The binder, an antibody Fv, covers a surface of a bacterial MbtH-like domain-containing protein where strands, loops and helices present aromatic and aliphatic side chains among charged ones. All structures and outcomes here are computed predictions, not measurements.

Target sequence: MSFDRDDTNFRVLVNHEEQYSLWPDYKSVPGGWRDTGVSGNRAHCLQHIESVWVDMRPRSLREFMQQQAANAPRQ

Starting design: VH: QVQLVQSGAEVKKPGASVKVSCKAFGYISLNDMIHWVRQAPGQGLEWVGWILLHIGMTKYAQKFQGRVTMTRDTSISTAYMELSRLRSDDTAVYYCARWYYLDYGSFQMVWGQGTMVTVSS VL: DIQMTQSPSSVSASVGDRVTIACRASQDIYNYLNWYQQRPGKAPQLLIYAASNLASGVPSRFSGSGSGTDFTLTINSLQPEDFATYYCQQLRSYPYTFGGGTKLEIK

Co-folded model of the target and the binder:
């Protein structure tokens, strides 16, 4: 199945790292991903992903970096 | 472990186009990102853009907007970068690199071997 | 675009020396900075991510520090394999610009 089809309804998926993808609505959601509740054609789903996924670093990396910034020794 | 293998060297005339391929081997996830970076002979690194291998979403450096197109074929885990209206200052080694996440906040990039593109009259 | 300025552009050093390479951003990039090593004829390799975190498999003689606009890569006790060119890259905003590089040569 092609993920490029305009006539396929997709779901926007998110993983625990706050990274996004899309998935055909007729297939079961793969392990490690959850349905965001946003669905539609490819263009709609990609527009949504572009609007919400503004920091593309994985969540665990972002949290690690915030922890290191909070522990930095100098002001 | 993912390996990236790029297509072979190319020699082009000014005004032509070139399409470089980057095949990913090993585990591929729904969110794999391929960056493209170039390096002119004796020069530094220049970021061209990225593509999400699975969903095909792209971002290009503004300098290349209108001349670069990044695509992929999910059935063979391959990313492509096409650069049109070539000029002599597009002569460079073109690298693809995969950004991927390791456990507990670590990550690394895996780089392809590079593709030399020479633009000469 | 955010400009990245590396200094020095080249440095001569001996095995066992300590070397420090600087990278300055034209705007605040927080800690969104990577360091790369490129050996002659090879692709770059990630050394440091998020300003100070060693990439997997990178020897502990490498370290990174800094935040905001001023960043430093330090190599303690240089080894023969460390003679290469080093680049910084900001990942705060598009385009993800690199510094001009610092060539580390054997004295």
């Amino acid at each position: 199945m092609s993920f490029d089809r305009d006539d396929t309804n997709f779901r926007v998926l998110v993983n625990h790292e706050e990274q996004y993808s899309l998935w055909p609505d007729y297939k079961s959601v793969p392990g490690g991903w959850r349905d965001t509740g946003v669905s539609g054609n490819r263009a709609h789903c990609l527009q949504h992903i572009e609007s919400v996924w503004v920091d593309m670093r994985p969540r665990s990396l972002r949290e690690f970096m915030q922890q290191q910034a909070a522990n930095a020794p100098r002001q | 472990q993912v390996q990236l293998v790029q297509s072979g060297a190319e020699v082009k005339k000014p005004g032509a186009s070139v399409k470089v391929s980057c095949k990913a081997f090993g585990y591929i996830s729904l969110n794999d990102m391929i960056h493209w970076v170039r390096q002119a002979p004796g020069q530094g690194l220049e970021w061209v853009g990225w593509i999400l291998l699975h969903i095909g979403m792209t971002k290009y450096a503004q300098k290349f907007q209108g001349r670069v197109t990044m695509t992929r074929d999910t059935s063979i885990s391959t990313a492509y970068m096409e650069l049109s209206r070539l000029r002599s200052d597009d002569t460079a080694v073109y690298y693809c690199a995969r950004w991927y996440y390791l456990d507990y906040g670590s990550f690394q990039m895996v780089w392809g071997q590079g593709t030399m593109v020479t633009v000469s009259s | 675009d955010i400009q990245m300025t590396q200094s020095p552009s080249s440095v001569s050093a001996s095995v066992g020396d300590r070397v420090t390479i600087a990278c300055r951003a034209s705007q605040d990039i927080y800690n969104y900075l990577n360091w790369y090593q490129q050996r002659p004829g090879k692709a770059p390799q990630l050394l440091i991510y998020a300003a100070s975190n060693l990439a997997s498999g990178v020897p502990s003689r490498f370290s990174g520090s800094g935040s905001g606009t001023d960043f430093t890569l330090t190599i303690n006790s240089l080894q023969p394999e460390d003679f290469a060119t080093y680049y910084c890259q900001q990942l705060r905003s598009y385009p993800y610009t690199f510094g001009g590089g610092t060539k580390l040569e054997i004295k």

Numbering runs sequentially along each chain, not by an antibody scheme. Binder residues carry VH or VL; all others belong to the target. Each variant is built on and compared with the best design so far, called the reference.

## Variant 1

With VH Tyr101→Trp and VL Asn53→Arg, predicted binding improves. In CDR-H3, the larger ring keeps Pro58 and trades Glu17 for hydrophobic Leu61. In CDR-L2, arginine still rests against Phe64 but lacks asparagine's hydrogen bond to Gln68. Nonpolar packing may explain the gain, though neither mutation is tested alone. Both carry forward.

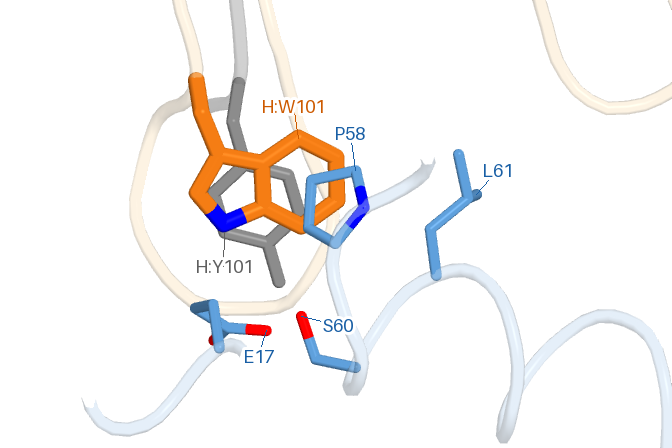
VH Tyr101→Trp beside Glu17, Pro58 and Leu61, with the old side chain gray, the new one orange and target residues blue. Here and below, any dashes link polar atoms that lie close in one sampled model; a bond that most other predictions lack is treated as absent in the text.

## Variant 2

If VH Leu30→Pro and VL Ser52→Met are made, binding is likely to be poorer. The CDR-H1 leucine lies against Ser21, Trp23 and Trp33, and its backbone hydrogen-bonds to Ser21. Proline, which constrains the backbone, keeps only Trp33. Methionine also forfeits serine's hydrogen bond to Gln68, so either mutation could be responsible. The reference stands.

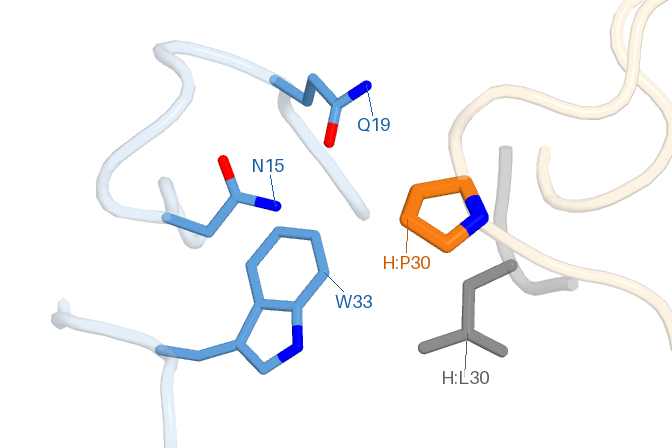
VH Leu30→Pro near Asn15, Gln19 and Trp33, with the old binder overlaid on the new pose.

## Variant 3

The computed verdict on VH Leu30→Gln with VH Trp101→Tyr is much weaker binding. No reliable bound arrangement emerges, so contacts cannot explain the drop. Placing a polar amide where leucine met Trp23 and Trp33 may add to the cost of reversing the CDR-H3 mutation. Neither is kept.

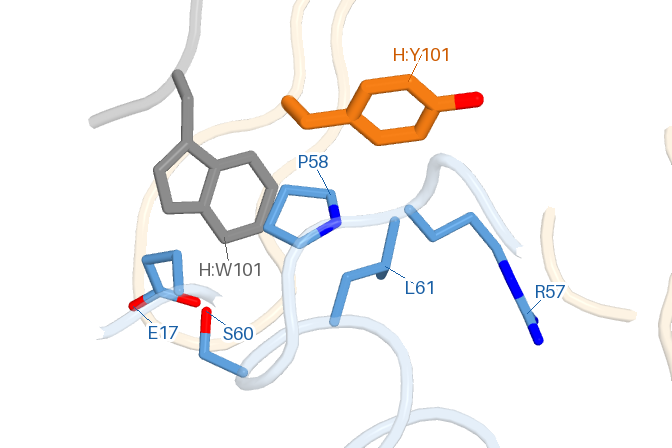
VH Trp101→Tyr with Glu17, Arg57, Pro58 and Leu61.

## Variant 4

The expectation is that VL Asn31→Gly and VL Arg92→Gln strengthen binding greatly. Glycine in CDR-L1 gives up most of the contact with Met65. In CDR-L3, where arginine had no steady partner, glutamine hydrogen-bonds to Arg57 through both backbone and side chain. A neutral amide plausibly suits this positive neighbor better.

Elsewhere, VL Tyr32 loses its hydrogen bond to Arg57 but reaches Leu61, and VH Trp101 replaces VH Gly105 in bonding to Ser60. Both mutations enter the reference and share the credit.

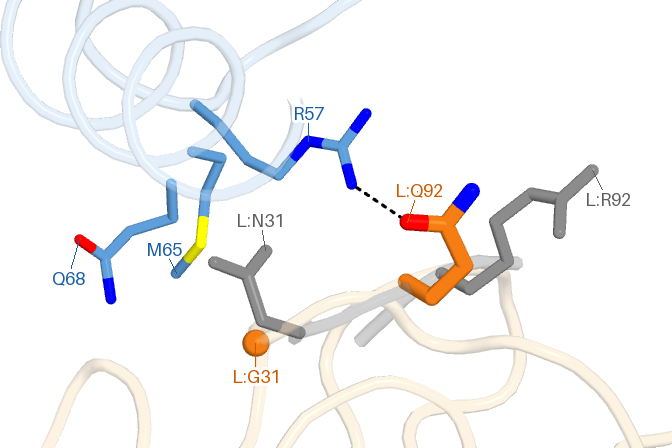
VL Asn31→Gly and VL Arg92→Gln with Arg57, Met65 and Gln68.

## Variant 5

With VH Asp103→Thr and VL Tyr94→Ile in place, the Fv is predicted to bind about as well as before. The original residues only graze His16 and Met56, respectively, and their replacements find no lasting contact. These CDR3 positions appear peripheral, and the reference is unchanged.

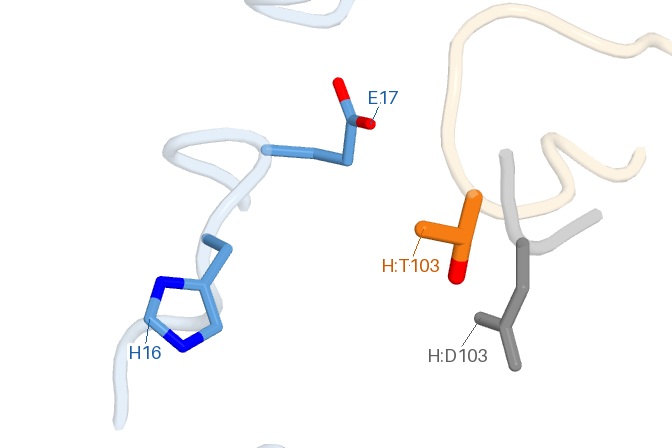
VH Asp103→Thr near His16 and Glu17.

## Variant 6

With VH Met33→Gln and VH Met57→Val, modelled binding suffers. VH position 33 only brushes Met56 with either side chain. In CDR-H2, however, the flexible methionine spans Ile49, Glu50 and Met56, whereas short, branched valine just skims Leu46. Lost reach is a plausible cause, and the pair is dropped.

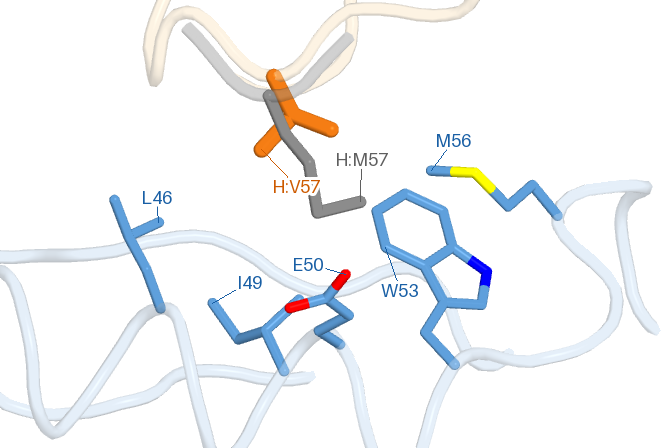
VH Met57→Val with Leu46, Ile49, Glu50 and Met56.

## Variant 7

If VH Leu52→Ile and VL Tyr32→Val are introduced, binding is expected to be poorer. Isoleucine retains Trp53 but loses Met56. The CDR-L1 tyrosine covers Arg57, Leu61 and Met65, of which valine reaches only Met65. VL Gln92 also loses a hydrogen bond to Arg57, suggesting that the ring helps position that arginine. Neither mutation is retained.

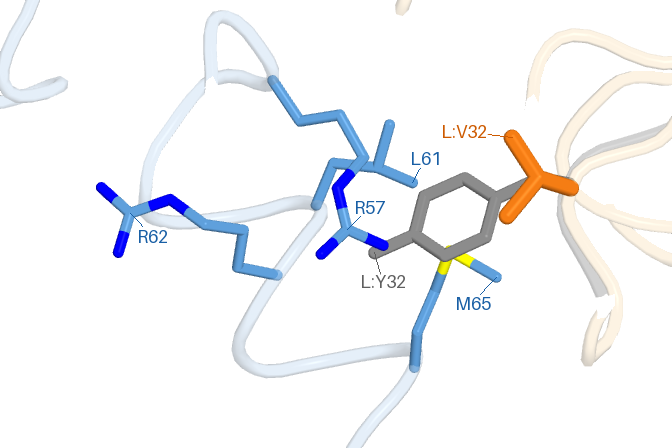
VL Tyr32→Val with Arg57, Leu61 and Met65.

## Variant 8

For VH Leu30→Thr with VH Trp50→Ser, the predicted verdict is a large loss of binding. Threonine lets go of Ser21, Trp23 and Trp33, and serine no longer meets Met56. Small polar side chains probably cannot cover these largely nonpolar patches. The reference holds.

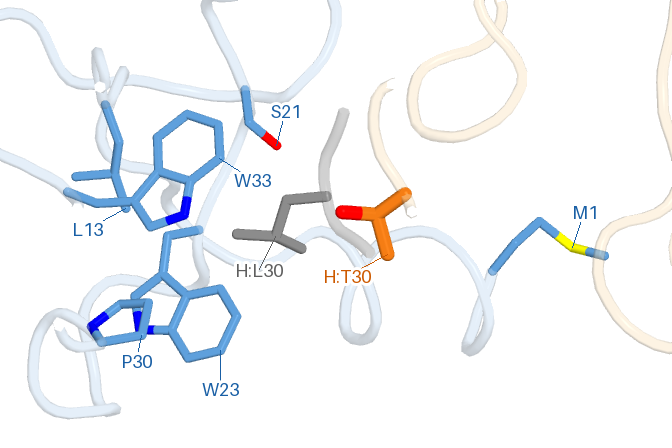
VH Leu30→Thr with Ser21, Trp23 and Trp33.

## Variant 9

The prediction is that VH Leu30→Gln and VH Trp101→Leu weaken binding. Glutamine hydrogen-bonds to Ser21 and touches Trp23, but misses Trp33. In CDR-H3, leucine keeps Pro58 and adds a backbone hydrogen bond to Gln19 while losing Glu17, Ser60 and Leu61. The new bonds apparently do not repay the lost packing, and both mutations are discarded.

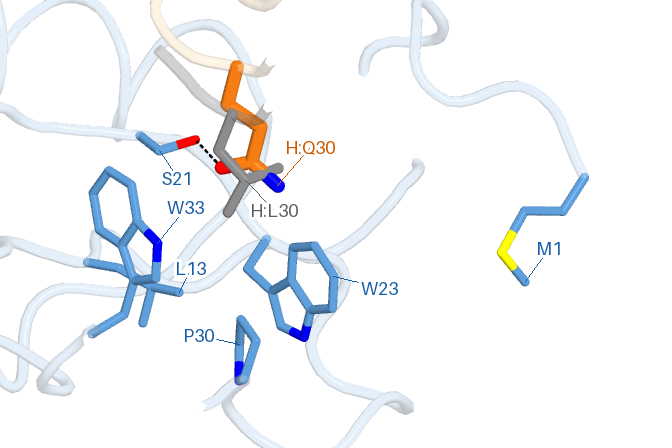
VH Leu30→Gln with Ser21, Trp23 and Trp33.

## Variant 10

With VH Ile55→Leu and VH Trp101→Gln in place, the Fv is modelled to bind better. Leucine preserves isoleucine's contacts with Ser21, Leu22, Leu46 and Ile49, and the backbone hydrogen bond to Arg42. Glutamine leaves Pro58, Ser60 and Leu61 but hydrogen-bonds to Glu17, whose carboxylate suits an amide donor.

Nearby, VH Tyr104 settles against His16, Glu17 and Ser60, perhaps because the loop now sits differently. The separate contributions are unresolved, and both mutations join the reference.

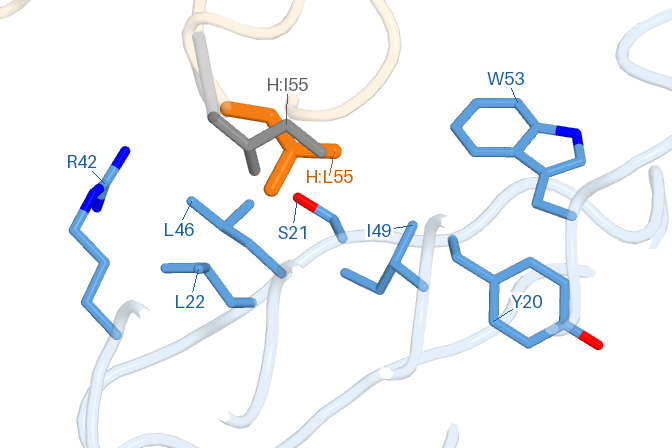
VH Ile55→Leu among Ser21, Leu22, Arg42, Leu46 and Ile49.

## Variant 11

With VH Gln101→His and VH Tyr104→Thr, predicted binding declines. Histidine touches Glu17 without hydrogen-bonding to it. Threonine loses tyrosine's packing against His16, Glu17 and Ser60, along with its hydrogen bonds to Arg59 and Glu63. The VH Gly105 backbone also releases Glu17, so the loop seems to loosen broadly. The reference stays.

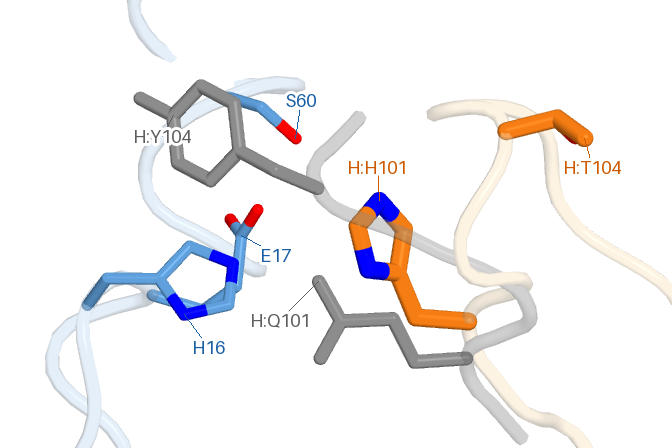
VH Gln101→His and VH Tyr104→Thr near His16, Glu17 and Ser60, with the old binder overlaid on the new pose.

## Variant 12

If VH Leu30→Tyr and VH Leu55→Ser are made, binding is expected to be far poorer. The modelled complex is too uncertain to supply new contacts. Tyrosine may crowd the Trp23 and Trp33 patch, while serine may leave Leu22, Leu46 and Ile49 without a nonpolar partner. Neither carries forward.

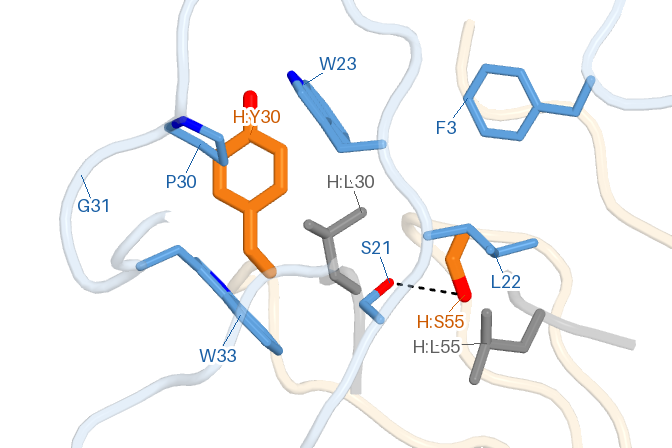
VH Leu30→Tyr and VH Leu55→Ser with Ser21, Leu22, Trp23 and Trp33.

## Variant 13

The computed verdict on VH Leu52→Arg with VH Tyr104→Gly is sharply reduced binding. Arginine still lies against Trp53, though it brings charge to a nonpolar contact. Glycine removes the ring linking His16 and Glu17 to the helix bearing Arg59, and the VH Gly105 bond to Glu17 disappears. Both mutations may contribute, and both are dropped.

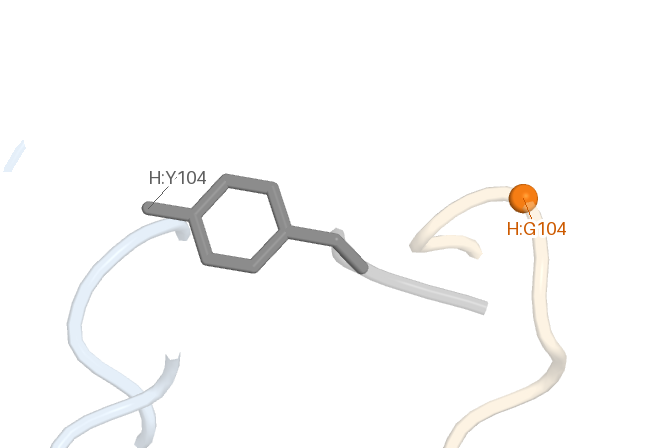
VH Tyr104→Gly, with the old binder overlaid on the new pose and no target residue near enough to draw.

## Variant 14

The expectation is that VH Leu55→Ala and VH Phe107→Leu weaken binding severely. In the reference, the leucine nestles among Leu22, Leu46 and Ile49, and the CDR-H3 phenylalanine covers Pro58 and Leu61. Shrinking both may loosen separate hydrophobic anchors, but there is no dependable structure to confirm this. The reference stands.

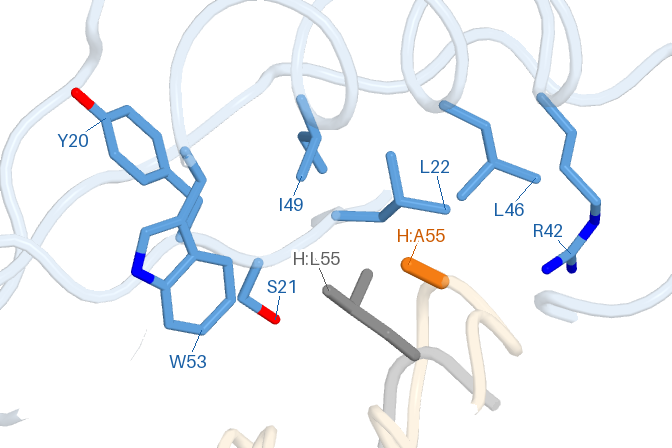
VH Leu55→Ala among Leu22, Leu46 and Ile49.

## Variant 15

With VH Leu30→Ile and VH Asn31→Ile in place, the Fv is predicted to bind less well. VH Ile30 keeps leucine's partners and adds a backbone hydrogen bond to Ser21. VH Ile31 retains Gln19 and Trp33 and reaches Trp53, but loses asparagine's hydrogen bond to Gln19. That loss may matter, although the otherwise richer contacts do not explain the result. Neither mutation is kept.

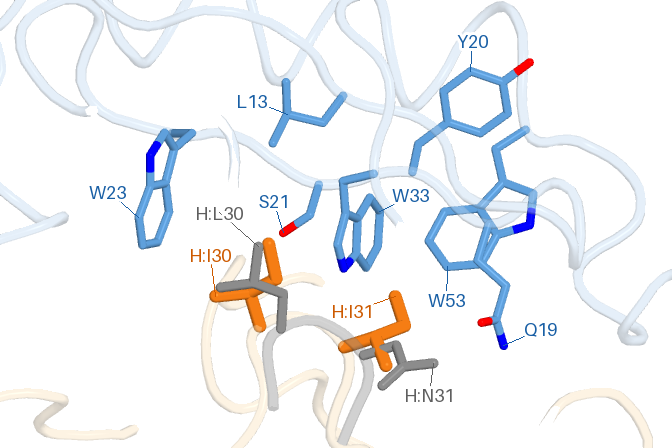
VH Leu30→Ile and VH Asn31→Ile with Gln19, Ser21, Trp23, Trp33 and Trp53.

## Variant 16

With VH Tyr104→Gly and VL Arg53→Asn, modelled binding suffers greatly. Glycine again erases the tyrosine's contacts, and VH Gly105 loses Glu17. Asparagine only skims Phe64, where arginine rested, and VL Tyr49 slips off Leu61. Another steep fall with this glycine implicates the missing tyrosine without isolating it. The pair is discarded.

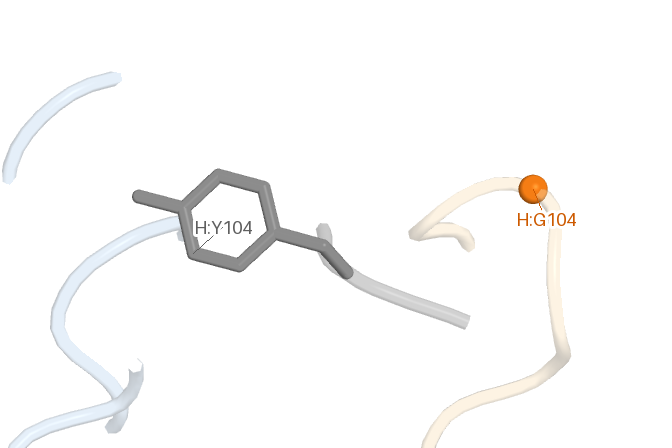
VH Tyr104→Gly, with the old binder superposed on the new pose and no target residue within drawing range.

## Variant 17

If VH Phe107→Leu and VL Tyr32→Phe are introduced, predicted binding is much poorer. Leucine loses Pro58 and Leu61, while the VL ring keeps Arg57 and Met65 without its hydroxyl. VH Gln101 also loses its bond to Glu17, and VH Tyr104 leaves His16 and Glu17, suggesting that VH Phe107 braces CDR-H3. The reference is unchanged.

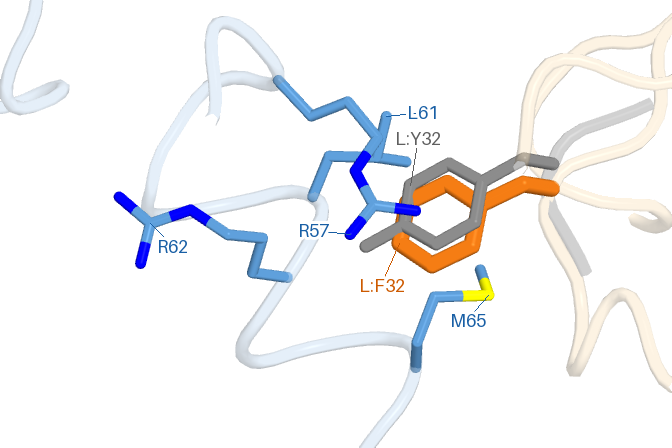
VL Tyr32→Phe with Arg57, Leu61 and Met65.

## Variant 18

For VH Tyr104→His with VL Ser52→Gly, the computed verdict is weaker binding. Histidine, although aromatic, sustains none of tyrosine's contacts, and VH Gly105 again releases Glu17. Removing the serine costs only glancing contacts with Phe64 and Gln68, so the loss of tyrosine's length and hydroxyl is the likelier cause. Neither mutation is adopted.

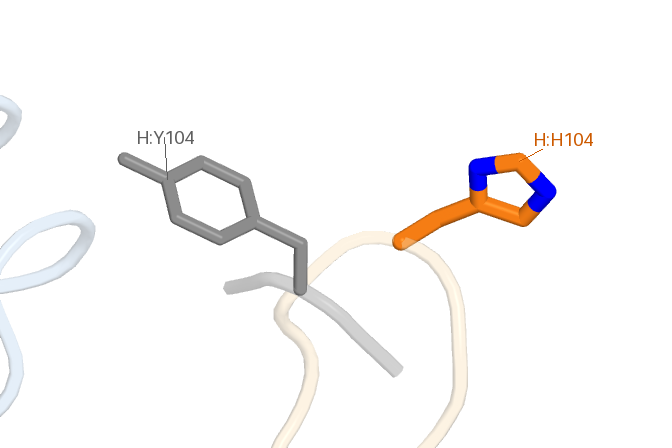
VH Tyr104→His, with the old binder overlaid on the new pose and no target residue close enough to show.

## The resulting design

Variant 10 is the best overall and is predicted to bind far better than the start, with a confidently modelled interface. It carries VH Ile55→Leu, VH Tyr101→Gln, VL Asn31→Gly, VL Asn53→Arg and VL Arg92→Gln.

Final design: VH: QVQLVQSGAEVKKPGASVKVSCKAFGYISLNDMIHWVRQAPGQGLEWVGWILLHLGMTKYAQKFQGRVTMTRDTSISTAYMELSRLRSDDTAVYYCARWYQLDYGSFQMVWGQGTMVTVSS VL: DIQMTQSPSSVSASVGDRVTIACRASQDIYGYLNWYQQRPGKAPQLLIYAASRLASGVPSRFSGSGSGTDFTLTINSLQPEDFATYYCQQLQSYPYTFGGGTKLEIK

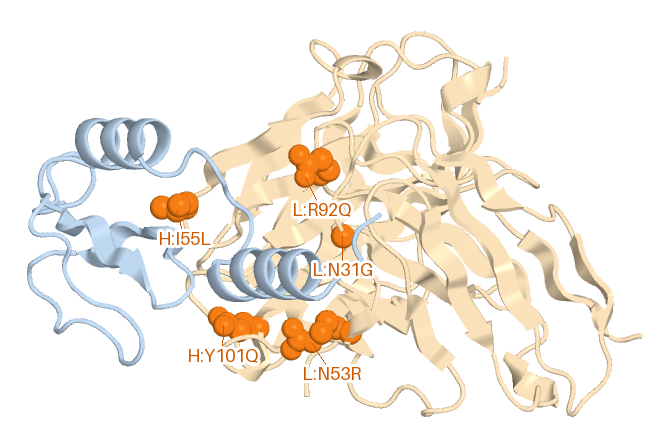
The final complex, with the target pale blue, the binder pale orange and side chains that differ from the start as orange spheres.

## What this target wants

Because mutations come in pairs, preferences at single positions are inferences. The predictions favor leucine at VH 30 against Trp23 and Trp33, and at VH 55 against Leu22, Leu46 and Ile49. VH Trp50, VH Leu52 and VH Met57 extend this nonpolar surface. They also favor aromatic rings: VH Tyr104 bridging Glu17 to Arg59 and Glu63, VH Phe107 over Pro58 and Leu61, and VL Tyr32 across Arg57 and Met65.

Neutral amides suit the polar sites, with VH Asn31 meeting Gln19, VH Gln101 meeting Glu17 and VL Gln92 meeting Arg57. VL Arg53 offers a long side chain to Phe64, while VH 103 and VL 94 appear tolerant of change. The predictions argue against shrinking the hydrophobic anchors, making them polar, or replacing VH Tyr104 with a shorter residue.